Designing a nanobody against a HIT domain-containing protein

An aspartate projects from a helix of the target, a HIT domain-containing protein from Planctomycetota, and two loops of the starting nanobody gather around it. Its carboxylate can accept hydrogen bonds from backbone and side chains alike. All structures and binding outcomes described here are computed, not measured.

Target sequence: MQYIDQIREDECFLCDAIGAESSQDAQNLVLWRTPYCFAICNRFPYTNGHLLIAPIEHKAELSDLTREELLGLFDAVCKMQLLLKSVMNPDGFNIGLNFGRAAGAGLLEHLHIHIVPRWEGDTNFMPVIGDAKVIPESLSALYRRLRQALEKDTGRG

Starting nanobody: EVQLVESGGGLVQPGGSLTLSCAASGFTVRISAMAWYRQAPGKKRELVAGIYVSGFTEYMDSVKGRFTISRDNAKNSVYLQMNSLRAEDTAVYYCAADPYLLRDEYAYWGQGTLVTVSS

Structure prediction before any mutation:
């Protein structure tokens, strides 16, 4: 079995993506930013629409989060889950975190929440970590669909 | 275009009740943080009640237990139930929306509805 990604502590793609200028968000798949957290499309999705929600700051433990970060993260998860539901109509979701390499955490020391849309029959007991799956939609096409829906729902559509 | 339209204000006796309504168009209330603010003459506008996307609510201390914020996602609307009204609740009440979840920065505001609590 192949793990998704093994990133050294001093190299964090989440920090790189959020630290880049916002003009690079489409290239970096950063879907949405707030003062406390952001949403990014996973380059190695389990299913189409697999998102990561992470704090802006590089924090490894849930206990490191401020009250504002906790509230912001959970509101972001709610917002993104509802966005995915409206755009893709999945049958359900897996939402959760992985800690430590045995749980399949691909990023060392930068906490993130997975949102994985699910359809009946999409796989038999797919592991939290695994090889990349064949996805029927390109990441750039998915990103554009989600951005368009997000802009419409916020009054920009 | 985005609009927030408040209604339900008026004159009420102390101890009375009112329900304020906020009808939203041009954005989706379900995925926005929503709030009620008020401004009395000569005072700064202050947060009265807020509701997060998650449904978690918060209230200023002086209204806690008397006021209830709620939303109806099917009607794209937000409400403020005000019970046990007092003279100090007299103010113009504003509906505010933060669809970007910037927190404490509301992008959209209504025109306001006047609540007068007087015997």
């Amino acid at each position: 079995m192949q793990y998704i990604d093994q990133i050294r502590e001093d190299e964090c793609f989440l920090c790189d993506a959020i630290g880049a200028e916002s003009s690079q968000d489409a290239q970096n798949l950063v879907l949405w930013r707030t003062p406390y957290c952001f949403a990014i499309c996973n380059r190695f999705p389990y299913t189409n629409g697999h998102l990561l929600i992470a704090p802006i700051e590089h924090k490894a433990e849930l206990s490191d989060l401020t009250r504002e970060e906790l509230l912001g993260l959970f509101d972001a998860v709610c917002k993104m889950q509802l966005l995915l539901k409206s755009v893709m109509n999945p049958d359900g979701f897996n939402i959760g975190l992985n800690f430590g390499r045995a749980a399949g955490a691909g990023l060392l020391e930068h906490l993130h929440i997975h949102i994985v849309p699910r359809w009946e029959g999409d796989t038999n007991f797919m592991p939290v970590i695994g090889d990349a799956k064949v996805i029927p939609e390109s990441l750039s096409a998915l990103y554009r669909r989600l951005r368009q829906a997000l802009e419409k729902d916020t009054g920009r559509g | 275009e985005v609009q927030l339209v408040e209604s339900g204000g008026g004159l009420v006796q102390p101890g009375g009740s009112l329900t304020l309504s906020c009808a939203a168009s041009g954005f989706t209330v379900r995925i926005s943080a929503m709030a009620w603010y008020r401004q009395a003459p000569g005072k700064k506008r202050e947060l009265v009640a807020g509701i997060y996307v998650s449904g978690f609510t918060e209230y200023m201390d002086s209204v806690k237990g008397r006021f209830t914020i709620s939303r109806d996602n099917a009607k794209n609307s937000v409400y403020l139930q005000m019970n046990s009204l007092r003279a100090e609740d007299t103010a113009v009440y504003y509906c505010a929306a933060d669809p970007y979840l910037l927190r404490d920065e509301y992008a959209y505001w209504g025109q306001g509805t006047l609540v007068t609590v007087s015997s």

Numbering is sequential along each chain and follows no antibody scheme. The aspartate is target D75, and it meets binder Y52, V53 and S54 of CDR2 and L101 of CDR3. CDR1 lies against target K79, L82, D153 and T154. CDR3 stretches from target W32, P35, Y36 and E68 across to T154 and R156, near the target's C-terminus. Each mutant is made from, and compared with, the baseline: the best design so far.

The first mutant combines T28R in CDR1 with V53R in CDR2, and it is predicted to impair binding severely. In the baseline, T28 hydrogen-bonds to target D153 through both backbone and side chain, while V53 bonds to target D75 through its backbone and rests against C78. The mutant has no reliable pose, so its contacts are unknown. Arginine may be too long to replace these compact residues, but either edit could be responsible.

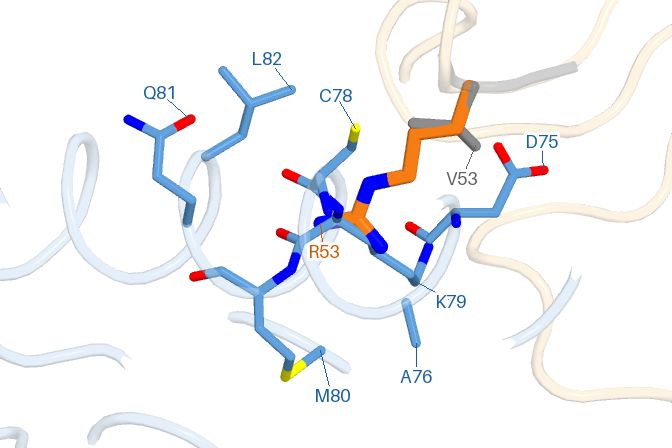
V53R laid onto the baseline pose, with the old side chain gray, the new one orange, and target residues including D75, C78 and K79 blue. Throughout, dashed lines are the polar contacts of just the one model drawn; the text follows the consensus of the predictions, so the two can differ.

Pairing V53N with P99S in CDR3 is also predicted to impair binding greatly. Asparagine puts a polar amide where valine touches target C78. Serine replaces a rigid proline that lies against target T154 and makes a backbone hydrogen bond to K79. No dependable complex emerges, perhaps because nonpolar contact is lost, CDR3 loosens, or both.

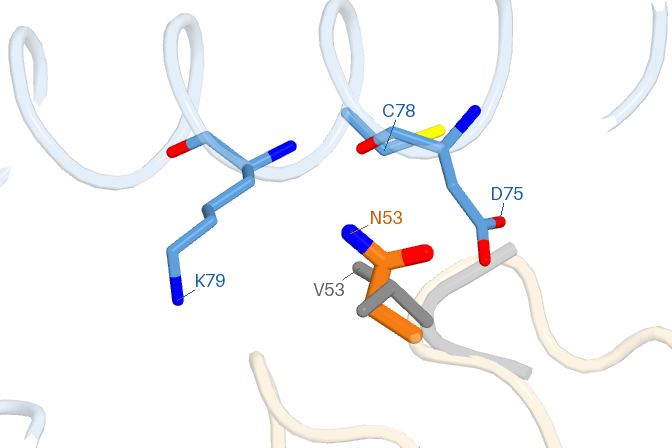
V53N overlaid on the baseline pose beside target D75, C78 and K79.

Two CDR3 edits, L101V and R103N, together bring a large predicted impairment. Binder L101 nestles among target W32, D75 and K79, and R103 lies on target Y36 while forming a salt bridge with E68. The mutant's placement is uncertain, but both replacements probably lack the reach for these contacts, and asparagine has no charge to offer the glutamate.

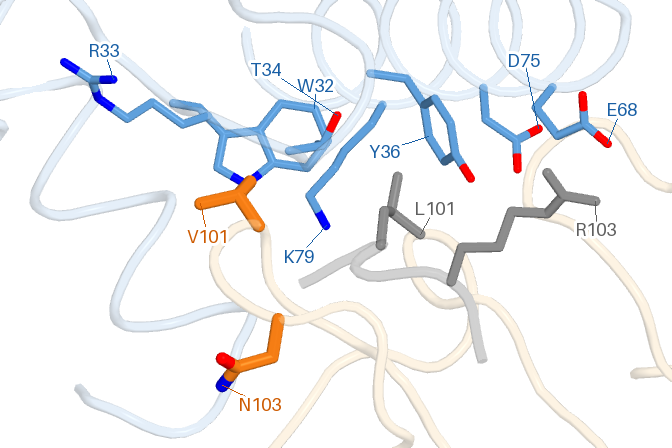
L101V and R103N on the baseline pose, with target W32, Y36, E68, D75 and K79.

On its own, Y108P in CDR3 is predicted to impair binding sharply. The tyrosine hydrogen-bonds to the backbone of target T154, whereas the proline mutant cannot be placed with confidence. Proline has no hydroxyl and restricts the main chain, so the cost may come from the missing bond or from a distorted loop.

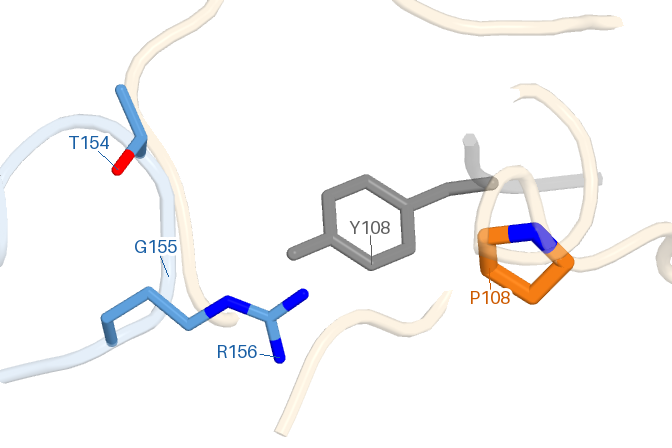
Y108P superimposed on the baseline pose near target T154, G155 and R156.

Y100R, also in CDR3, is predicted to impair binding. The tyrosine lies against target T154 and R156 and hydrogen-bonds to the latter, while the arginine only grazes target W32, T34 and R156. A plausible reading is that a positive side chain cannot settle beside a positive partner.

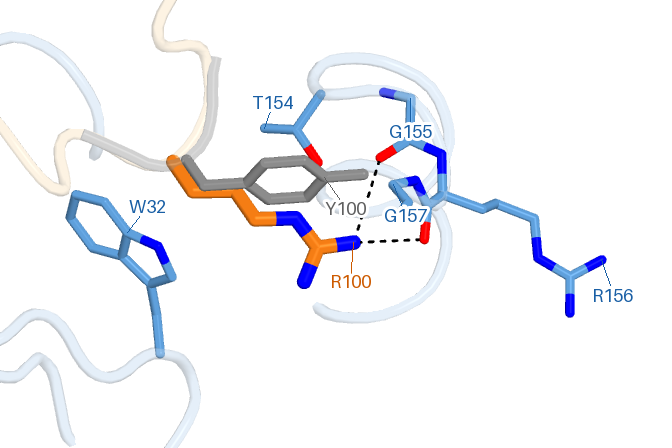
Y100R with target W32, T154 and R156.

With S54L and F56Q in CDR2, predicted binding is greatly impaired. S54 touches target F74 and bonds to D75 through both backbone and hydroxyl, whereas F56 has no consistent partner in this baseline. Crowding by the larger leucine is a reasonable suspicion, though the mutant has no trustworthy pose and the edits are not separated.

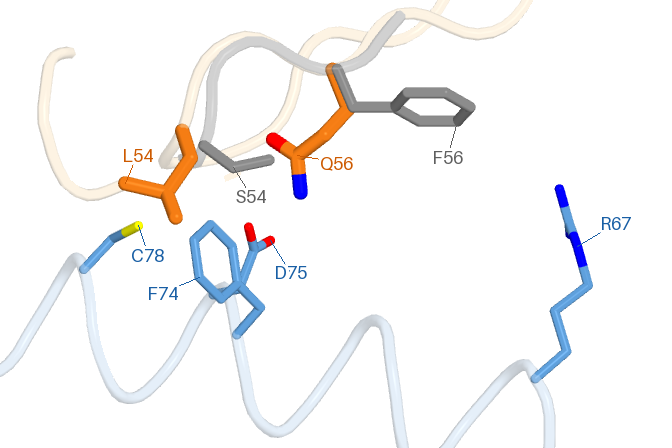
S54L and F56Q set onto the baseline pose among target R67, F74, D75 and C78.

S54A in CDR2 together with L102Q in CDR3 is predicted to improve binding. Alanine gives up the hydroxyl's bond to target D75 but keeps the backbone bond. Glutamine exchanges leucine's contact with target P35 for a light brush along R33, T34 and P35, and binder Y100 gains a hydrogen bond to target T154. A polar residue may suit this loosely held position, but the contacts do not clearly explain the gain. Both edits enter the baseline.

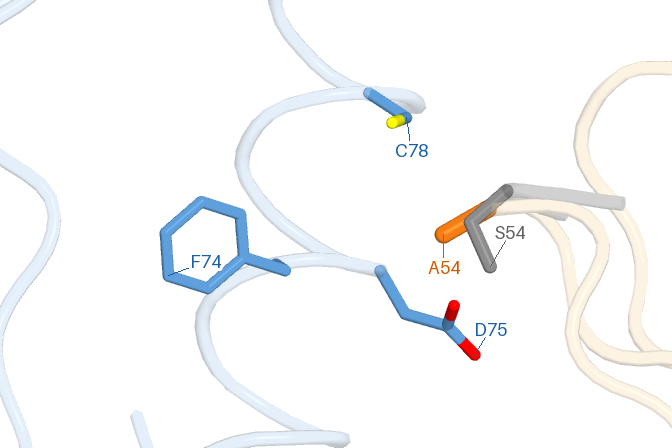
S54A beside target F74, D75 and C78.

F56Y in CDR2 leaves predicted binding essentially unchanged. F56 now rests on target L71, and tyrosine does the same, so the added hydroxyl appears to offer little. The bond from binder Y100 to target T154 disappears without evident cost. The baseline keeps F56.

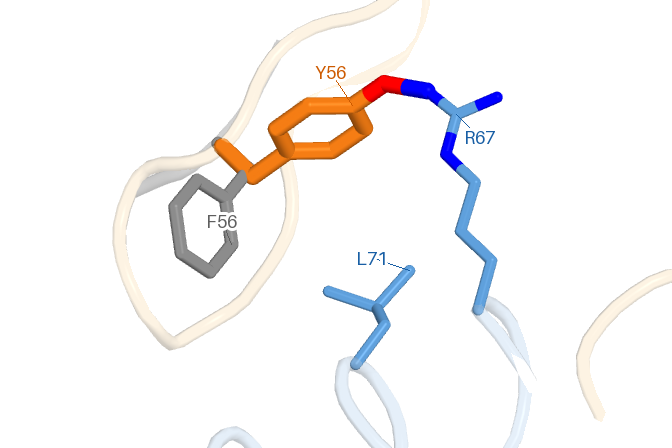
F56Y with target R67 and L71.

A mutant carrying A54V and Y100G is predicted to impair binding heavily. Valine adds a branched side chain where the binder's backbone bonds to target D75. Glycine removes the ring that covers target T154 and R156, along with its bond to T154. No reliable pose results, and crowding in CDR2 and lost support in CDR3 are both possible causes.

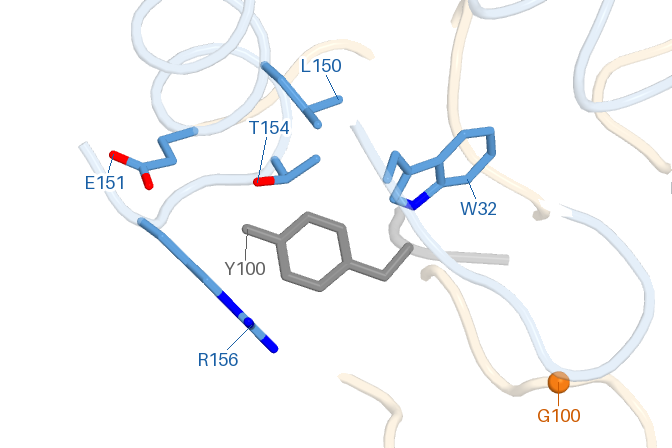
Y100G placed on the baseline pose, with target W32, T154 and R156.

Combining V53R with F56M is predicted to impair binding by a wide margin. The edits replace the valine against target D75 and C78 and the ring against L71, and the new arrangement is uncertain. Every mutant that replaces V53 has fared badly, which suggests a need for a compact nonpolar residue, although each also carries a second edit.

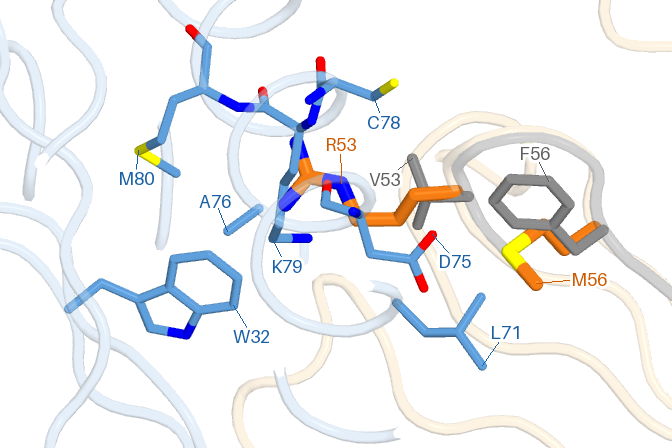
V53R and F56M laid onto the baseline pose near target L71, D75, C78 and K79.

G26A in CDR1 with Y52D in CDR2 is predicted to impair binding strongly. Binder position 26 only skims target K152 and G155, with either residue. At position 52, a ring lying against target L71 and D75 becomes a carboxylate close to D75, and elsewhere binder Y100 loses its bond to target T154. Repulsion between the two aspartates is the likeliest explanation, though Y52D is not tested alone.

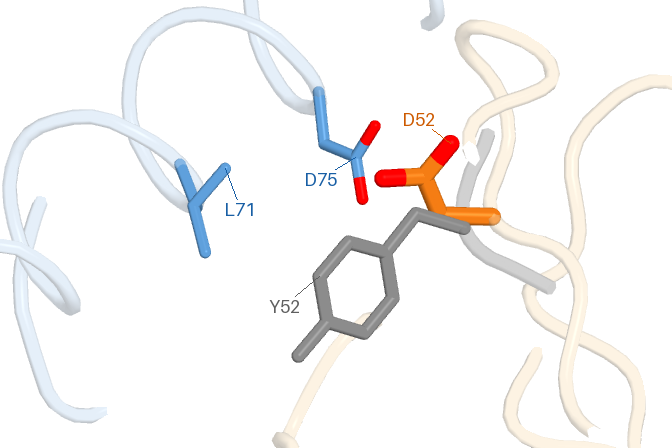
Y52D beside target L71 and D75.

The single CDR1 edit F27Y is predicted to impair binding. Both rings lie against target T154, so the contacts do not account for the difference. Even an added hydroxyl can carry a cost.

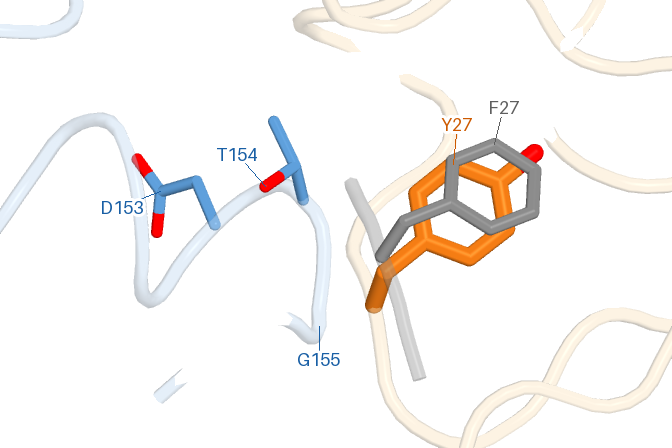
F27Y with target D153, T154 and G155.

Y52F and A54S, both in CDR2, make no appreciable difference to predicted binding. Phenylalanine keeps tyrosine's contacts with target L71 and D75, and serine restores its side-chain bond to D75. Unless the edits offset each other, neither hydroxyl matters much, and an extra hydrogen bond need not bring a gain. The baseline retains Y52 and A54.

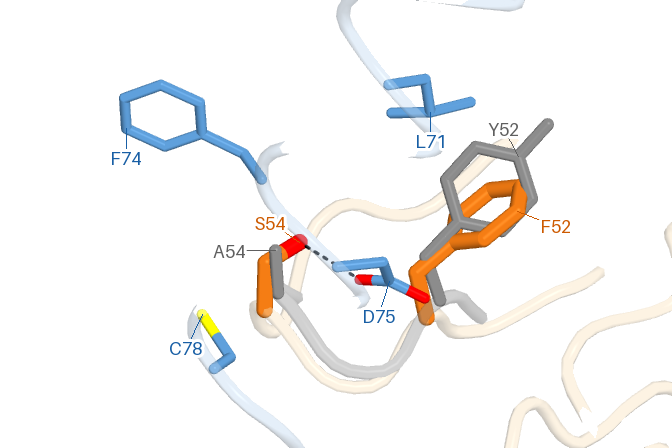
A54S and Y52F among target L71, F74, D75 and C78.

I31T in CDR1 is predicted to improve binding. Threonine preserves isoleucine's backbone bond to target K79 and its contacts with K79 and L82, but it hydrogen-bonds to target D153, which isoleucine merely touches. Binder R103 also gains a bond to the backbone of target E68. Threonine probably suits this spot because it keeps a branched shape while giving the carboxylate a polar partner. The edit is carried forward.

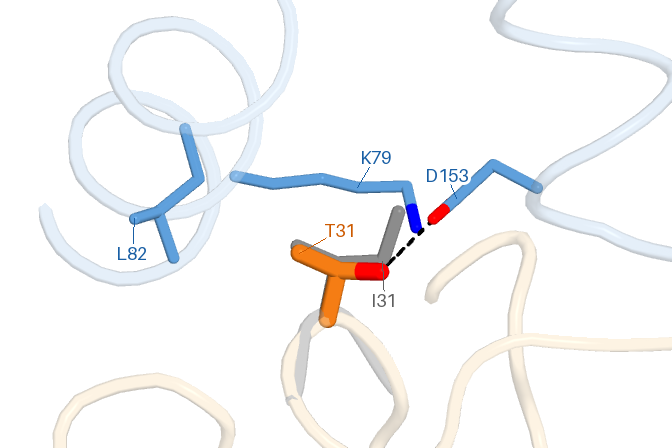
I31T with target K79, L82 and D153.

Predicted binding improves with Y52L in CDR2 and Y100D in CDR3. Leucine stays against target D75 but lets go of L71. Aspartate keeps the backbone bond to target W32 and the contact with T154 that Y100 has in this baseline, and it forms a salt bridge with R156. Charge pairing is an attractive explanation, and it fits the poorer showing of arginine here, but the share due to Y52L is unknown. Both edits join the baseline.

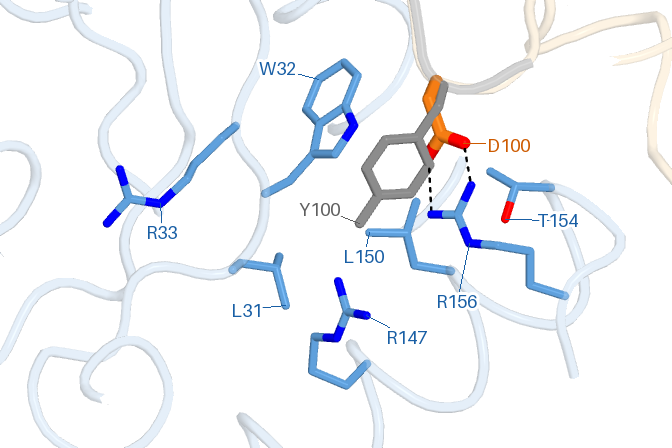
Y100D among target residues including W32, T154 and R156.

D100G alone is predicted to impair binding severely. The backbone bond to target W32 survives, but the salt bridge with R156 and the contact with T154 vanish, and binder T31 loses its bond to target D153. The backbone bond is evidently not enough. The side chain may help hold the target's C-terminal stretch against both CDR3 and CDR1.

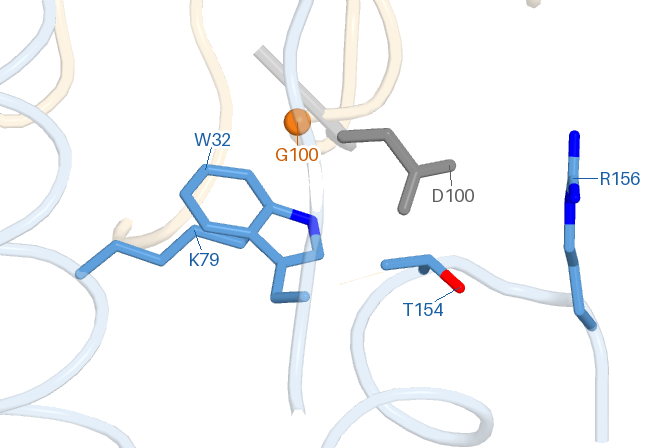
D100G with target W32, K79, T154 and R156.

Together, T28H in CDR1 and D100L in CDR3 are predicted to impair binding. Histidine scarcely reaches target D153, giving up threonine's backbone and side-chain bonds. Leucine keeps the backbone bond to target W32 and lies against T154 and R156, but cannot form a salt bridge. Binder R103 also loses its bond to the backbone of target E68. Both edits remove polar interactions, so either may contribute, and the baseline stands.

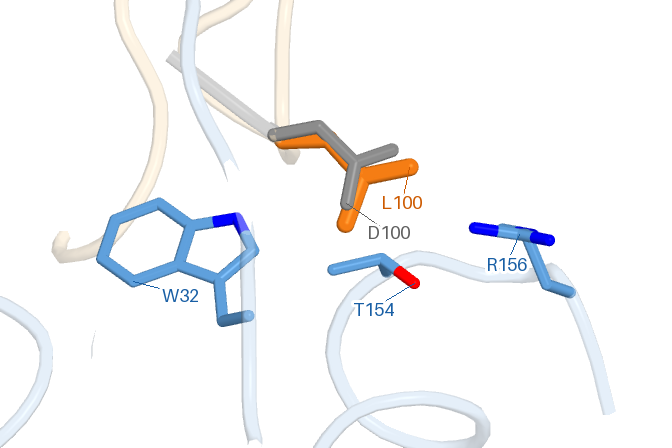
D100L beside target W32, T154 and R156.

The best design overall carries I31T, Y52L, S54A, Y100D and L102Q. It is predicted to bind far better than the starting nanobody, and its interface is modelled with confidence. In this complex, binder Q102 hydrogen-bonds to the backbone of target R33.

Final nanobody: EVQLVESGGGLVQPGGSLTLSCAASGFTVRTSAMAWYRQAPGKKRELVAGILVAGFTEYMDSVKGRFTISRDNAKNSVYLQMNSLRAEDTAVYYCAADPDLQRDEYAYWGQGTLVTVSS

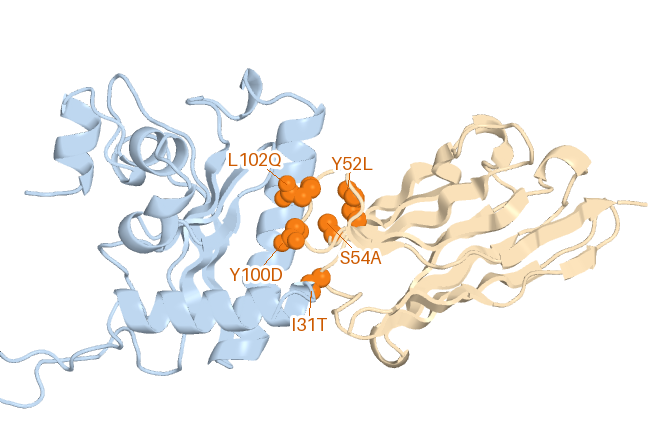
The whole final complex, with the target pale blue, the binder pale orange, and the side chains that differ from the start as orange spheres.

Around target D75, the predictions favor compact, uncharged residues whose backbone can bond to the carboxylate: valine at binder position 53 and alanine or serine at 54. Beside them, position 52 accepts leucine or an aromatic ring, and L101 supplies nonpolar contact with target W32, D75 and K79. Toward the target's C-terminus, they favor matched polar partners: threonines at binder positions 28 and 31 for target D153, aspartate at 100 for target R156, and tyrosine at 108 for the backbone of target T154 and G155. The favored design also keeps binder F27 and P99 against target T154, with binder Q102 and R103 reaching target R33, Y36 and E68.

The predictions disfavor arginine or glycine at binder position 100, proline at 108 and tyrosine at 27. On the less certain evidence of paired edits, they also argue against a negative charge at 52, long or polar residues at 53, bulky ones at 28 or 54, and shorter side chains at 101 and 103.